User: The target is a SinR family protein from Microbacteriaceae.

Target sequence: MAKYLLSYDLSSPVRNYDDLIKHLESTYGADGHVLESVWLIDSQDSIGDVRDAAREFIDANDKLMVVALKENVGHRWATANLDSVSRWFKGH

Starting antibody Fv, with heavy (HC) and light (LC) chains each numbered sequentially: VH: QVQLLESGGKLVKPGGSLRLSCAASGFTFSDFNMIWIRQAPGKGLEWISYIYRGSTFTIYADSLMGRFTISRDNAKNSLYLQMNSLRTEDTAVYYCARRPFGALRYLEDDSDAVHWGQGTLVTVSS VL: DIVMTQSPLSLPVTPGEPASISCRSSQSLQFSEGYYLLEWYLQKPGQSPQLLIYLASNRASGVPDRFSGSGSGTDFTLKISRVEAEDAGVYYCMQYRFVRMTFGGGTKVEIK

Predicted starting complex, target first:
Amino acid sequence: MAKYLLSYDLSSPVRNYDDLIKHLESTYGADGHVLESVWLIDSQDSIGDVRDAAREFIDANDKLMVVALKENVGHRWATANLDSVSRWFKGH
Amino acid sequence: QVQLLESGGKLVKPGGSLRLSCAASGFTFSDFNMIWIRQAPGKGLEWISYIYRGSTFTIYADSLMGRFTISRDNAKNSLYLQMNSLRTEDTAVYYCARRPFGALRYLEDDSDAVHWGQGTLVTVSS
Amino acid sequence: DIVMTQSPLSLPVTPGEPASISCRSSQSLQFSEGYYLLEWYLQKPGQSPQLLIYLASNRASGVPDRFSGSGSGTDFTLKISRVEAEDAGVYYCMQYRFVRMTFGGGTKVEIK
């Protein structure tokens, strides 16, 4: 299992955005949707496979990044006005 | 040899239910996204459903109006389509197909190419 | 959903002559620079569709070199340089830029 941060910048709100959200929720869990365009992911998939799966739902003009998070060293976060990040790390 | 074999197509009455199967062999089934496509007699091709290789994510064509359910069992190398509340317009040949994971994968390894089954005929008639 | 428009609907061809089929999409099929997510299929009577071209311009394994695909953005063409009797059937373009793939209406190629 590896932990990732996934984020995107979508140029236009089309049906494909709804499919992207549904894919991310059902594949990785809705509890990781911590900001409108930011996801925490816990998966056995490689970082490249996480990217490639999401790319099937975005336009050529859309931007997507996936960043690996460090494993097995107390998780560190700082947030304002949300608690979903702490809940996610406590459950993963 | 990559093989996909659909089965379960038959004559059913309107309002009935039917489950189609697609047996896969000759490749690592769990690495591929899977789709169902249908073709009504004398008509063109219509994509109807998709299932992610991880089994948890599915999409359906709006034309199905929630009546069909795609599923897969990666341990049995099998894809399924449960069809409920069948209508005469659902009469078609139903194909399963594999899709390569990753849009450019075919350029790296053409053994991951799309492959279609031979189809199974579903007839919905009184 | 992306609408795929094929023309012509029917294409009678004399053996040995070229054929050309047009496919246009309602949105760009660009995946990345130089790569467009469009496939061409041939369906012979009683058979499942067979892949001819992937990524708009790449021939699938075992497809004769008389078949070529071209185009970009929203405008794509399948060409057969010299039509043979075995090329008869219905040709479909298909976009897979998104998971909700869609097909063109088909072009029936008939050998005169």

Model: All structures and binding effects here are model predictions, so experiments might show something different.

User: If you tried HC N33F and T58P with LC V99I, what would you anticipate for binding?

Model: HC Asn33 grazes target Glu56, HC Thr58 has no stable contact, and LC Val99 rests against target Phe57. A large decline is predicted, with no reliable pose to show new contacts. Added bulk or a proline-constrained backbone could be responsible.

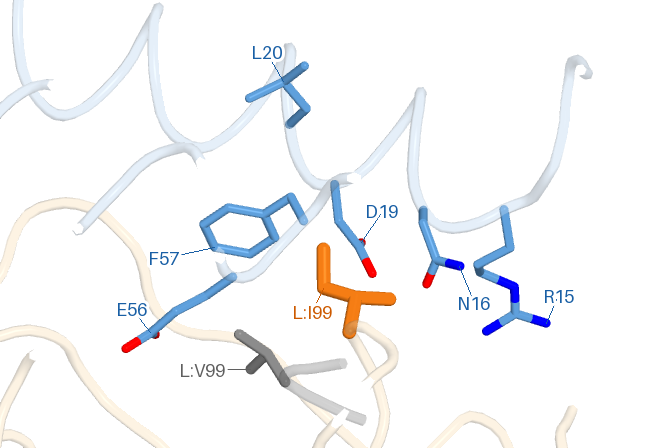
LC V99I is overlaid on the incumbent's pose near target Glu56 and Phe57, with the old side chain gray, the new orange and target residues blue. Only one of the repeated predictions is pictured each time, with dashes for its possible hydrogen bonds; the text counts only contacts that most of the models share.

User: Would HC F57N and T58Q with LC R97M hurt binding?

Model: HC Phe57 lies against target Lys22, His23 and Phe57, while HC Thr58 has no steady partner. LC Arg97 touches target Asp59 and hydrogen-bonds to the Ile58 backbone. Yes, it's predicted to hurt badly. No dependable pose emerges, perhaps because small, polar asparagine cannot cover the ring's patch.

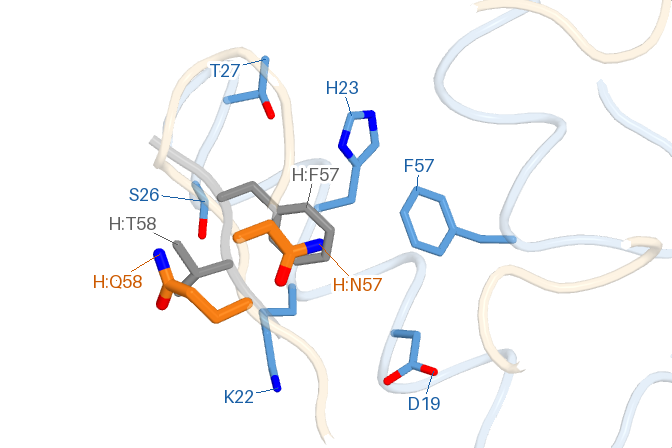
HC F57N and T58Q are shown with target Lys22, His23 and Phe57.

User: Is the variant with HC S30D, HC S55Y and LC Q30L worth pursuing?

Model: Neither serine steadily contacts the target, and LC Gln30 touches target Ala60. Yes, it's predicted to bind better and becomes the incumbent. Both new HC residues remain unengaged, while LC Leu30 keeps the alanine contact, plausibly a better nonpolar match. The backbones of HC Ala103 and LC Phe98 gain hydrogen bonds to target Glu56, though no single replacement can take the credit.

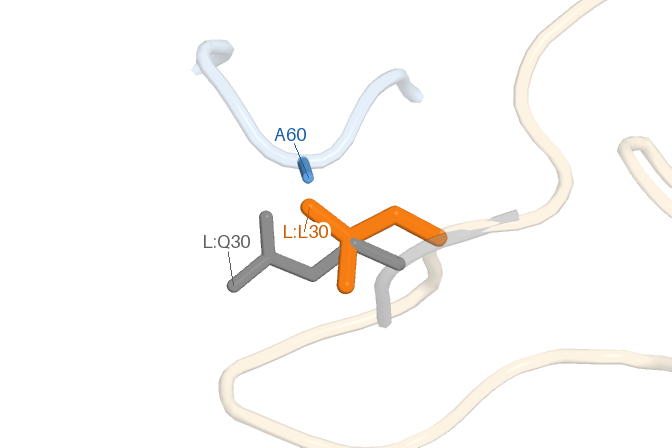
LC Q30L is shown beside target Ala60.

User: How do HC R53I, F101L and A103V affect recognition?

Model: HC Arg53 forms salt bridges with target Asp45 and Asp49, HC Phe101 covers target Asp49 and Ala53, and HC Ala103 touches and hydrogen-bonds to target Glu56. Predicted recognition suffers greatly, leaving the pose uncertain. Removing a positive charge from that acidic patch is one likely cost.

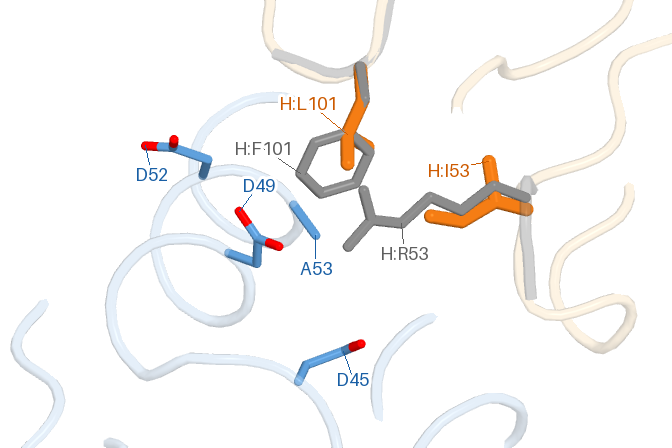
HC F101L and R53I are overlaid on the incumbent's pose near target Asp45, Asp49 and Ala53.

User: What would you anticipate from HC R53L with LC S32Q and F98Y?

Model: HC Arg53 pairs with those aspartates, and LC Ser32 brushes target Arg55. LC Phe98 lies along target Phe57, Ile58 and Asp59, sharing a backbone hydrogen bond with Glu56. Expect a steep decline, with no trustworthy pose. The charge is lost again, and tyrosine's hydroxyl may fit poorly.

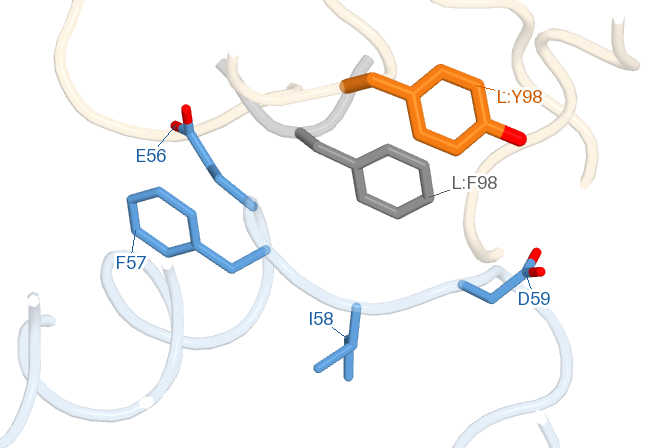
LC F98Y is overlaid on the incumbent's pose beside target Glu56 through Asp59.

User: Would HC F101Y and G102F with LC F98L weaken binding?

Model: HC Phe101 meets target Asp49 and Ala53, the HC Gly102 backbone bonds to target Glu56, and LC Phe98 spans target Glu56 through Asp59. Yes, a severe loss is predicted. The pose is unresolved, but this HC loop may need glycine's small size and flexibility.

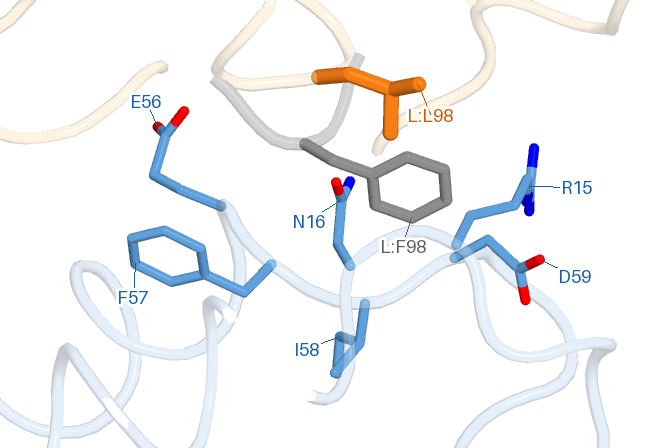
LC F98L is shown with target Arg15 and Glu56 through Asp59.

User: Are HC Y52H and F57W with LC R97Q worth pursuing?

Model: HC Tyr52 contacts target His23, Thr27 and Ala53; HC Phe57 contacts target Lys22, His23, Ser26 and Phe57. LC Arg97 now forms a salt bridge with target Asp59. No, modelled binding is far worse, without a reliable pose. Ring size and shape may matter beyond aromatic character.

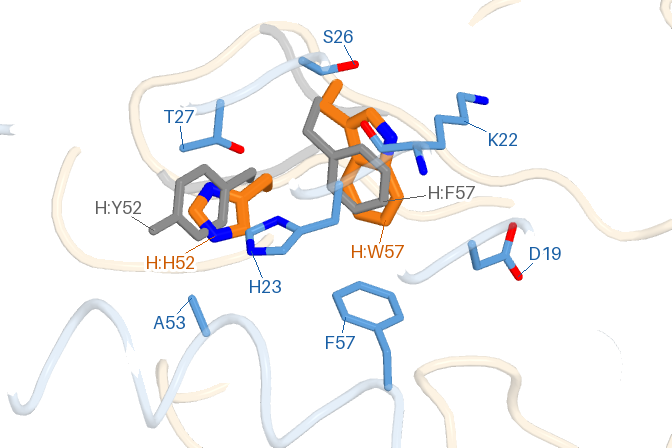
HC F57W and Y52H are shown with target Lys22, His23, Ala53 and Phe57.

User: Could you explain how HC F101L with LC L30E and F98I affects recognition?

Model: HC Phe101 covers target Asp49 and Ala53, LC Leu30 touches target Ala60, and LC Phe98 follows target Glu56 through Asp59. Predicted recognition suffers sharply, and no clear pose forms. Branched side chains may substitute poorly for flat rings, and glutamate adds negative charge near an acidic surface.

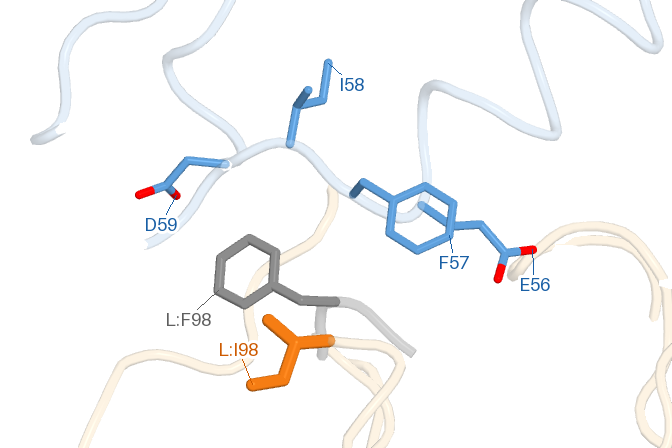
LC F98I is overlaid on the incumbent's pose beside target Glu56 through Asp59.

User: What would you expect from HC F101W with LC F98V and V99F?

Model: The two phenylalanines hold the patches just described, and LC Val99 meets target Phe57. Expect a large decline. New contacts are uncertain, but shrinking one LC side chain while enlarging its neighbour could spoil the fit around that target ring.

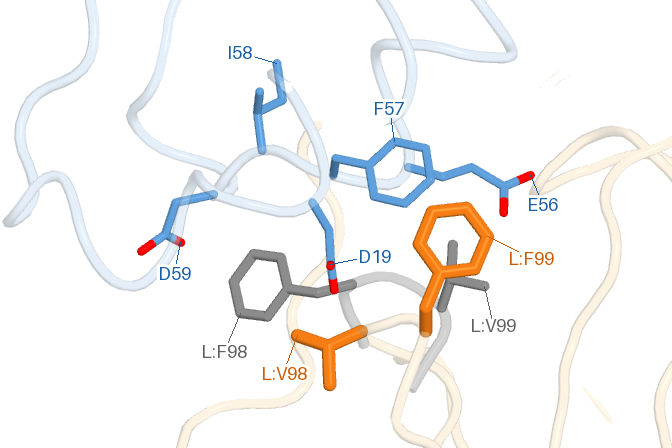
LC F98V and V99F are overlaid on the incumbent's pose near target Phe57 and Asp59.

User: Would HC F57V with LC F31L and R97K hurt?

Model: HC Phe57 covers the patch around target His23, LC Phe31 leans on target Arg55, and LC Arg97 pairs with target Asp59. Yes, it's predicted to hurt greatly, with no settled pose. Lysine preserves the charge, so the lost rings are likelier causes.

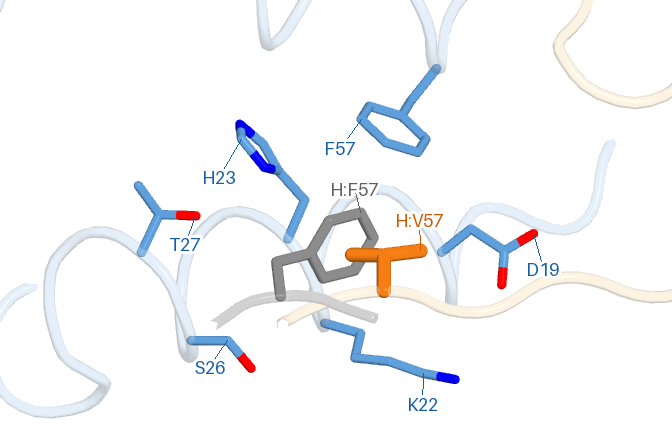
HC F57V is shown with target Lys22, His23, Ser26 and Phe57.

User: Is the LC R97Y, V99W and R100Y variant worth pursuing?

Model: LC Arg97 and Arg100 form salt bridges with target Asp59 and Asp19, respectively, and LC Val99 touches target Phe57. No, predicted binding is much worse, and placement is unreliable. Bulky neutral rings cannot replace those charge pairs and may crowd the loop.

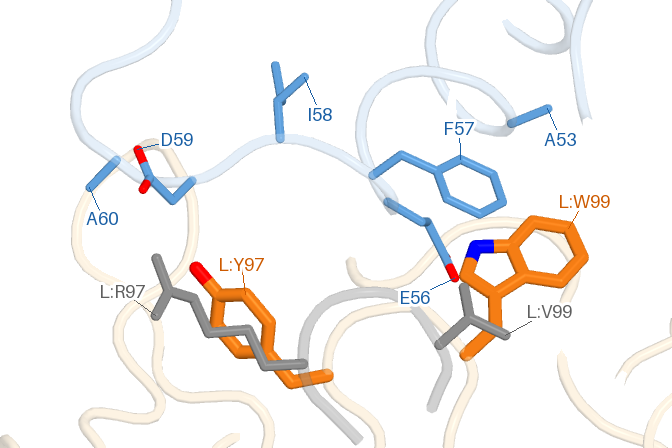
LC V99W and R97Y are shown with target Glu56, Phe57 and Asp59.

User: What do HC T56Q, F57R and R105E do to recognition?

Model: HC Thr56 hydrogen-bonds to the target Ser26 backbone, HC Phe57 covers the target His23 patch, and HC Arg105 has no lasting contact. Computed recognition suffers heavily, with no dependable pose. Arginine may be a poor substitute for a nonpolar ring beside target Lys22.

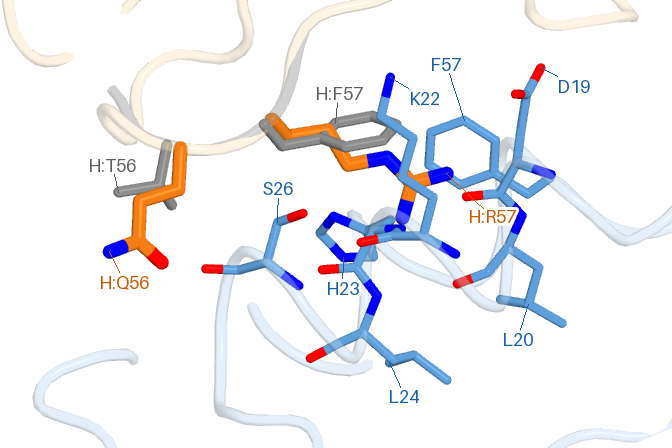
HC F57R and T56Q are overlaid on the incumbent's pose near target Lys22, His23 and Ser26.

User: If you tried HC T58S and I59L with LC R97N, what would you anticipate?

Model: In the incumbent, the HC Thr58 backbone bonds to target Lys22, HC Ile59 touches target Asp19 and Phe57, and LC Arg97 pairs with target Asp59. An improvement is predicted, making this the incumbent.

HC Ser58 and LC Asn97 have no steady contacts, HC Leu59 keeps only target Asp19, and HC Ala103 loses its bond to target Glu56. However, HC Thr56 now touches and hydrogen-bonds to target Thr27, and HC Phe57 reaches target Asp19. That HC loop may settle better, though the replacements' contributions cannot be separated.

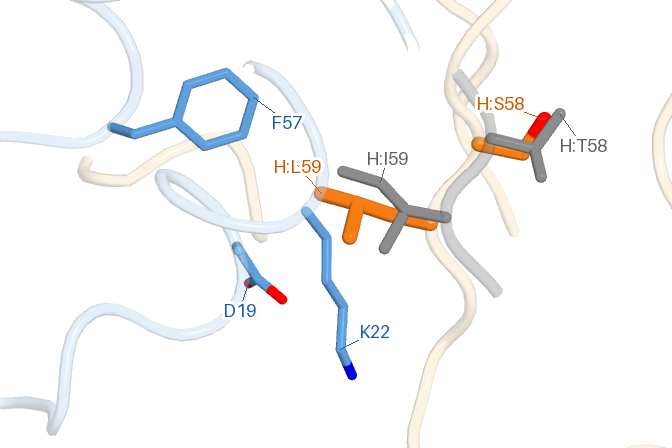
HC I59L and T58S are shown with target Asp19, Lys22 and Phe57.

User: Would HC Y52L and F101W with LC V99G hurt binding?

Model: HC Tyr52 meets target His23 and Ala53, HC Phe101 covers target Asp49, Asp52 and Ala53, and LC Val99 touches target Glu56 and Phe57. Yes, it's predicted to hurt badly.

HC Leu52 loses target Ala53, HC Trp101 loses target Asp52, and LC Gly99 makes only a backbone hydrogen bond with target Glu56. HC Asn33 and Tyr50 also gain bonds to that glutamate, and HC Arg105 pairs with target Asp49, but these polar gains apparently cannot offset the lost packing.

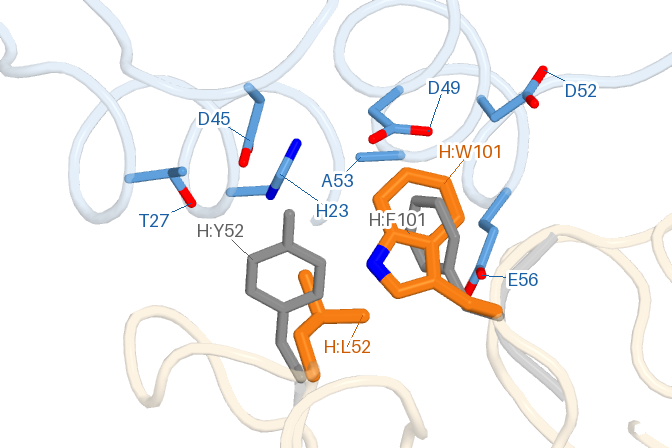
HC F101W and Y52L are shown with target His23, Asp49, Asp52 and Ala53.

User: Is the HC Y52H, L59I and F101Y variant worth pursuing?

Model: HC Tyr52 spans target His23 and Ala53, HC Leu59 touches target Asp19, and HC Phe101 covers target Asp49, Asp52 and Ala53. No, it's predicted to bind far worse. HC His52 disengages, HC Tyr101 only skims the target, and HC Ile59 shifts to target Phe57. Although the HC Thr56 backbone gains a bond to target Ser26, the more polar rings seem to seat poorly.

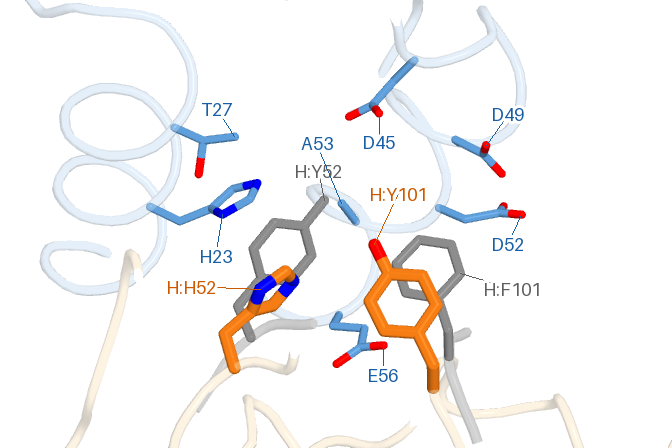
HC F101Y and Y52H are shown with target His23, Asp49, Ala53 and Glu56.

User: Which design is best overall?

Model: The incumbent carrying HC S30D, S55Y, T58S and I59L with LC Q30L and R97N. It is predicted to bind far better than the start, with a confidently modelled interface.

Its sequence: VH: QVQLLESGGKLVKPGGSLRLSCAASGFTFDDFNMIWIRQAPGKGLEWISYIYRGYTFSLYADSLMGRFTISRDNAKNSLYLQMNSLRTEDTAVYYCARRPFGALRYLEDDSDAVHWGQGTLVTVSS VL: DIVMTQSPLSLPVTPGEPASISCRSSQSLLFSEGYYLLEWYLQKPGQSPQLLIYLASNRASGVPDRFSGSGSGTDFTLKISRVEAEDAGVYYCMQYNFVRMTFGGGTKVEIK

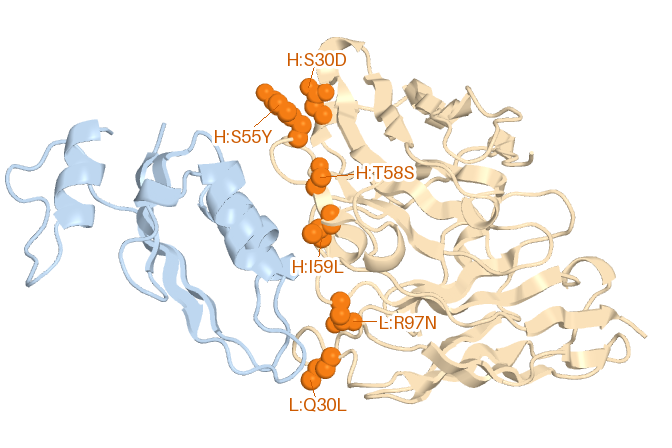
The final complex shows the target in pale blue, the binder in pale orange and side chains differing from the start as orange spheres.

User: What does this target want from a binder?

Model: The predictions favor aromatic packing flanked by positive charge. HC Tyr52, Phe57 and Phe101 cover the target helices around His23 and Ala53, while LC Phe31 meets target Arg55 and LC Phe98 meets target Arg15 and Phe57 through Asp59. HC Arg53 pairs with target Asp45 and Asp49, and LC Arg100 with target Asp19.

They also favor keeping HC Thr56, HC Gly102 and LC Val99 compact, and they accommodate leucine at HC 59 and LC 30. The LC Arg97 salt bridge appears dispensable. Avoid resizing the central rings, making them more polar, or removing HC Arg53 or LC Arg100. Because every variant combines replacements, each of these preferences remains an inference.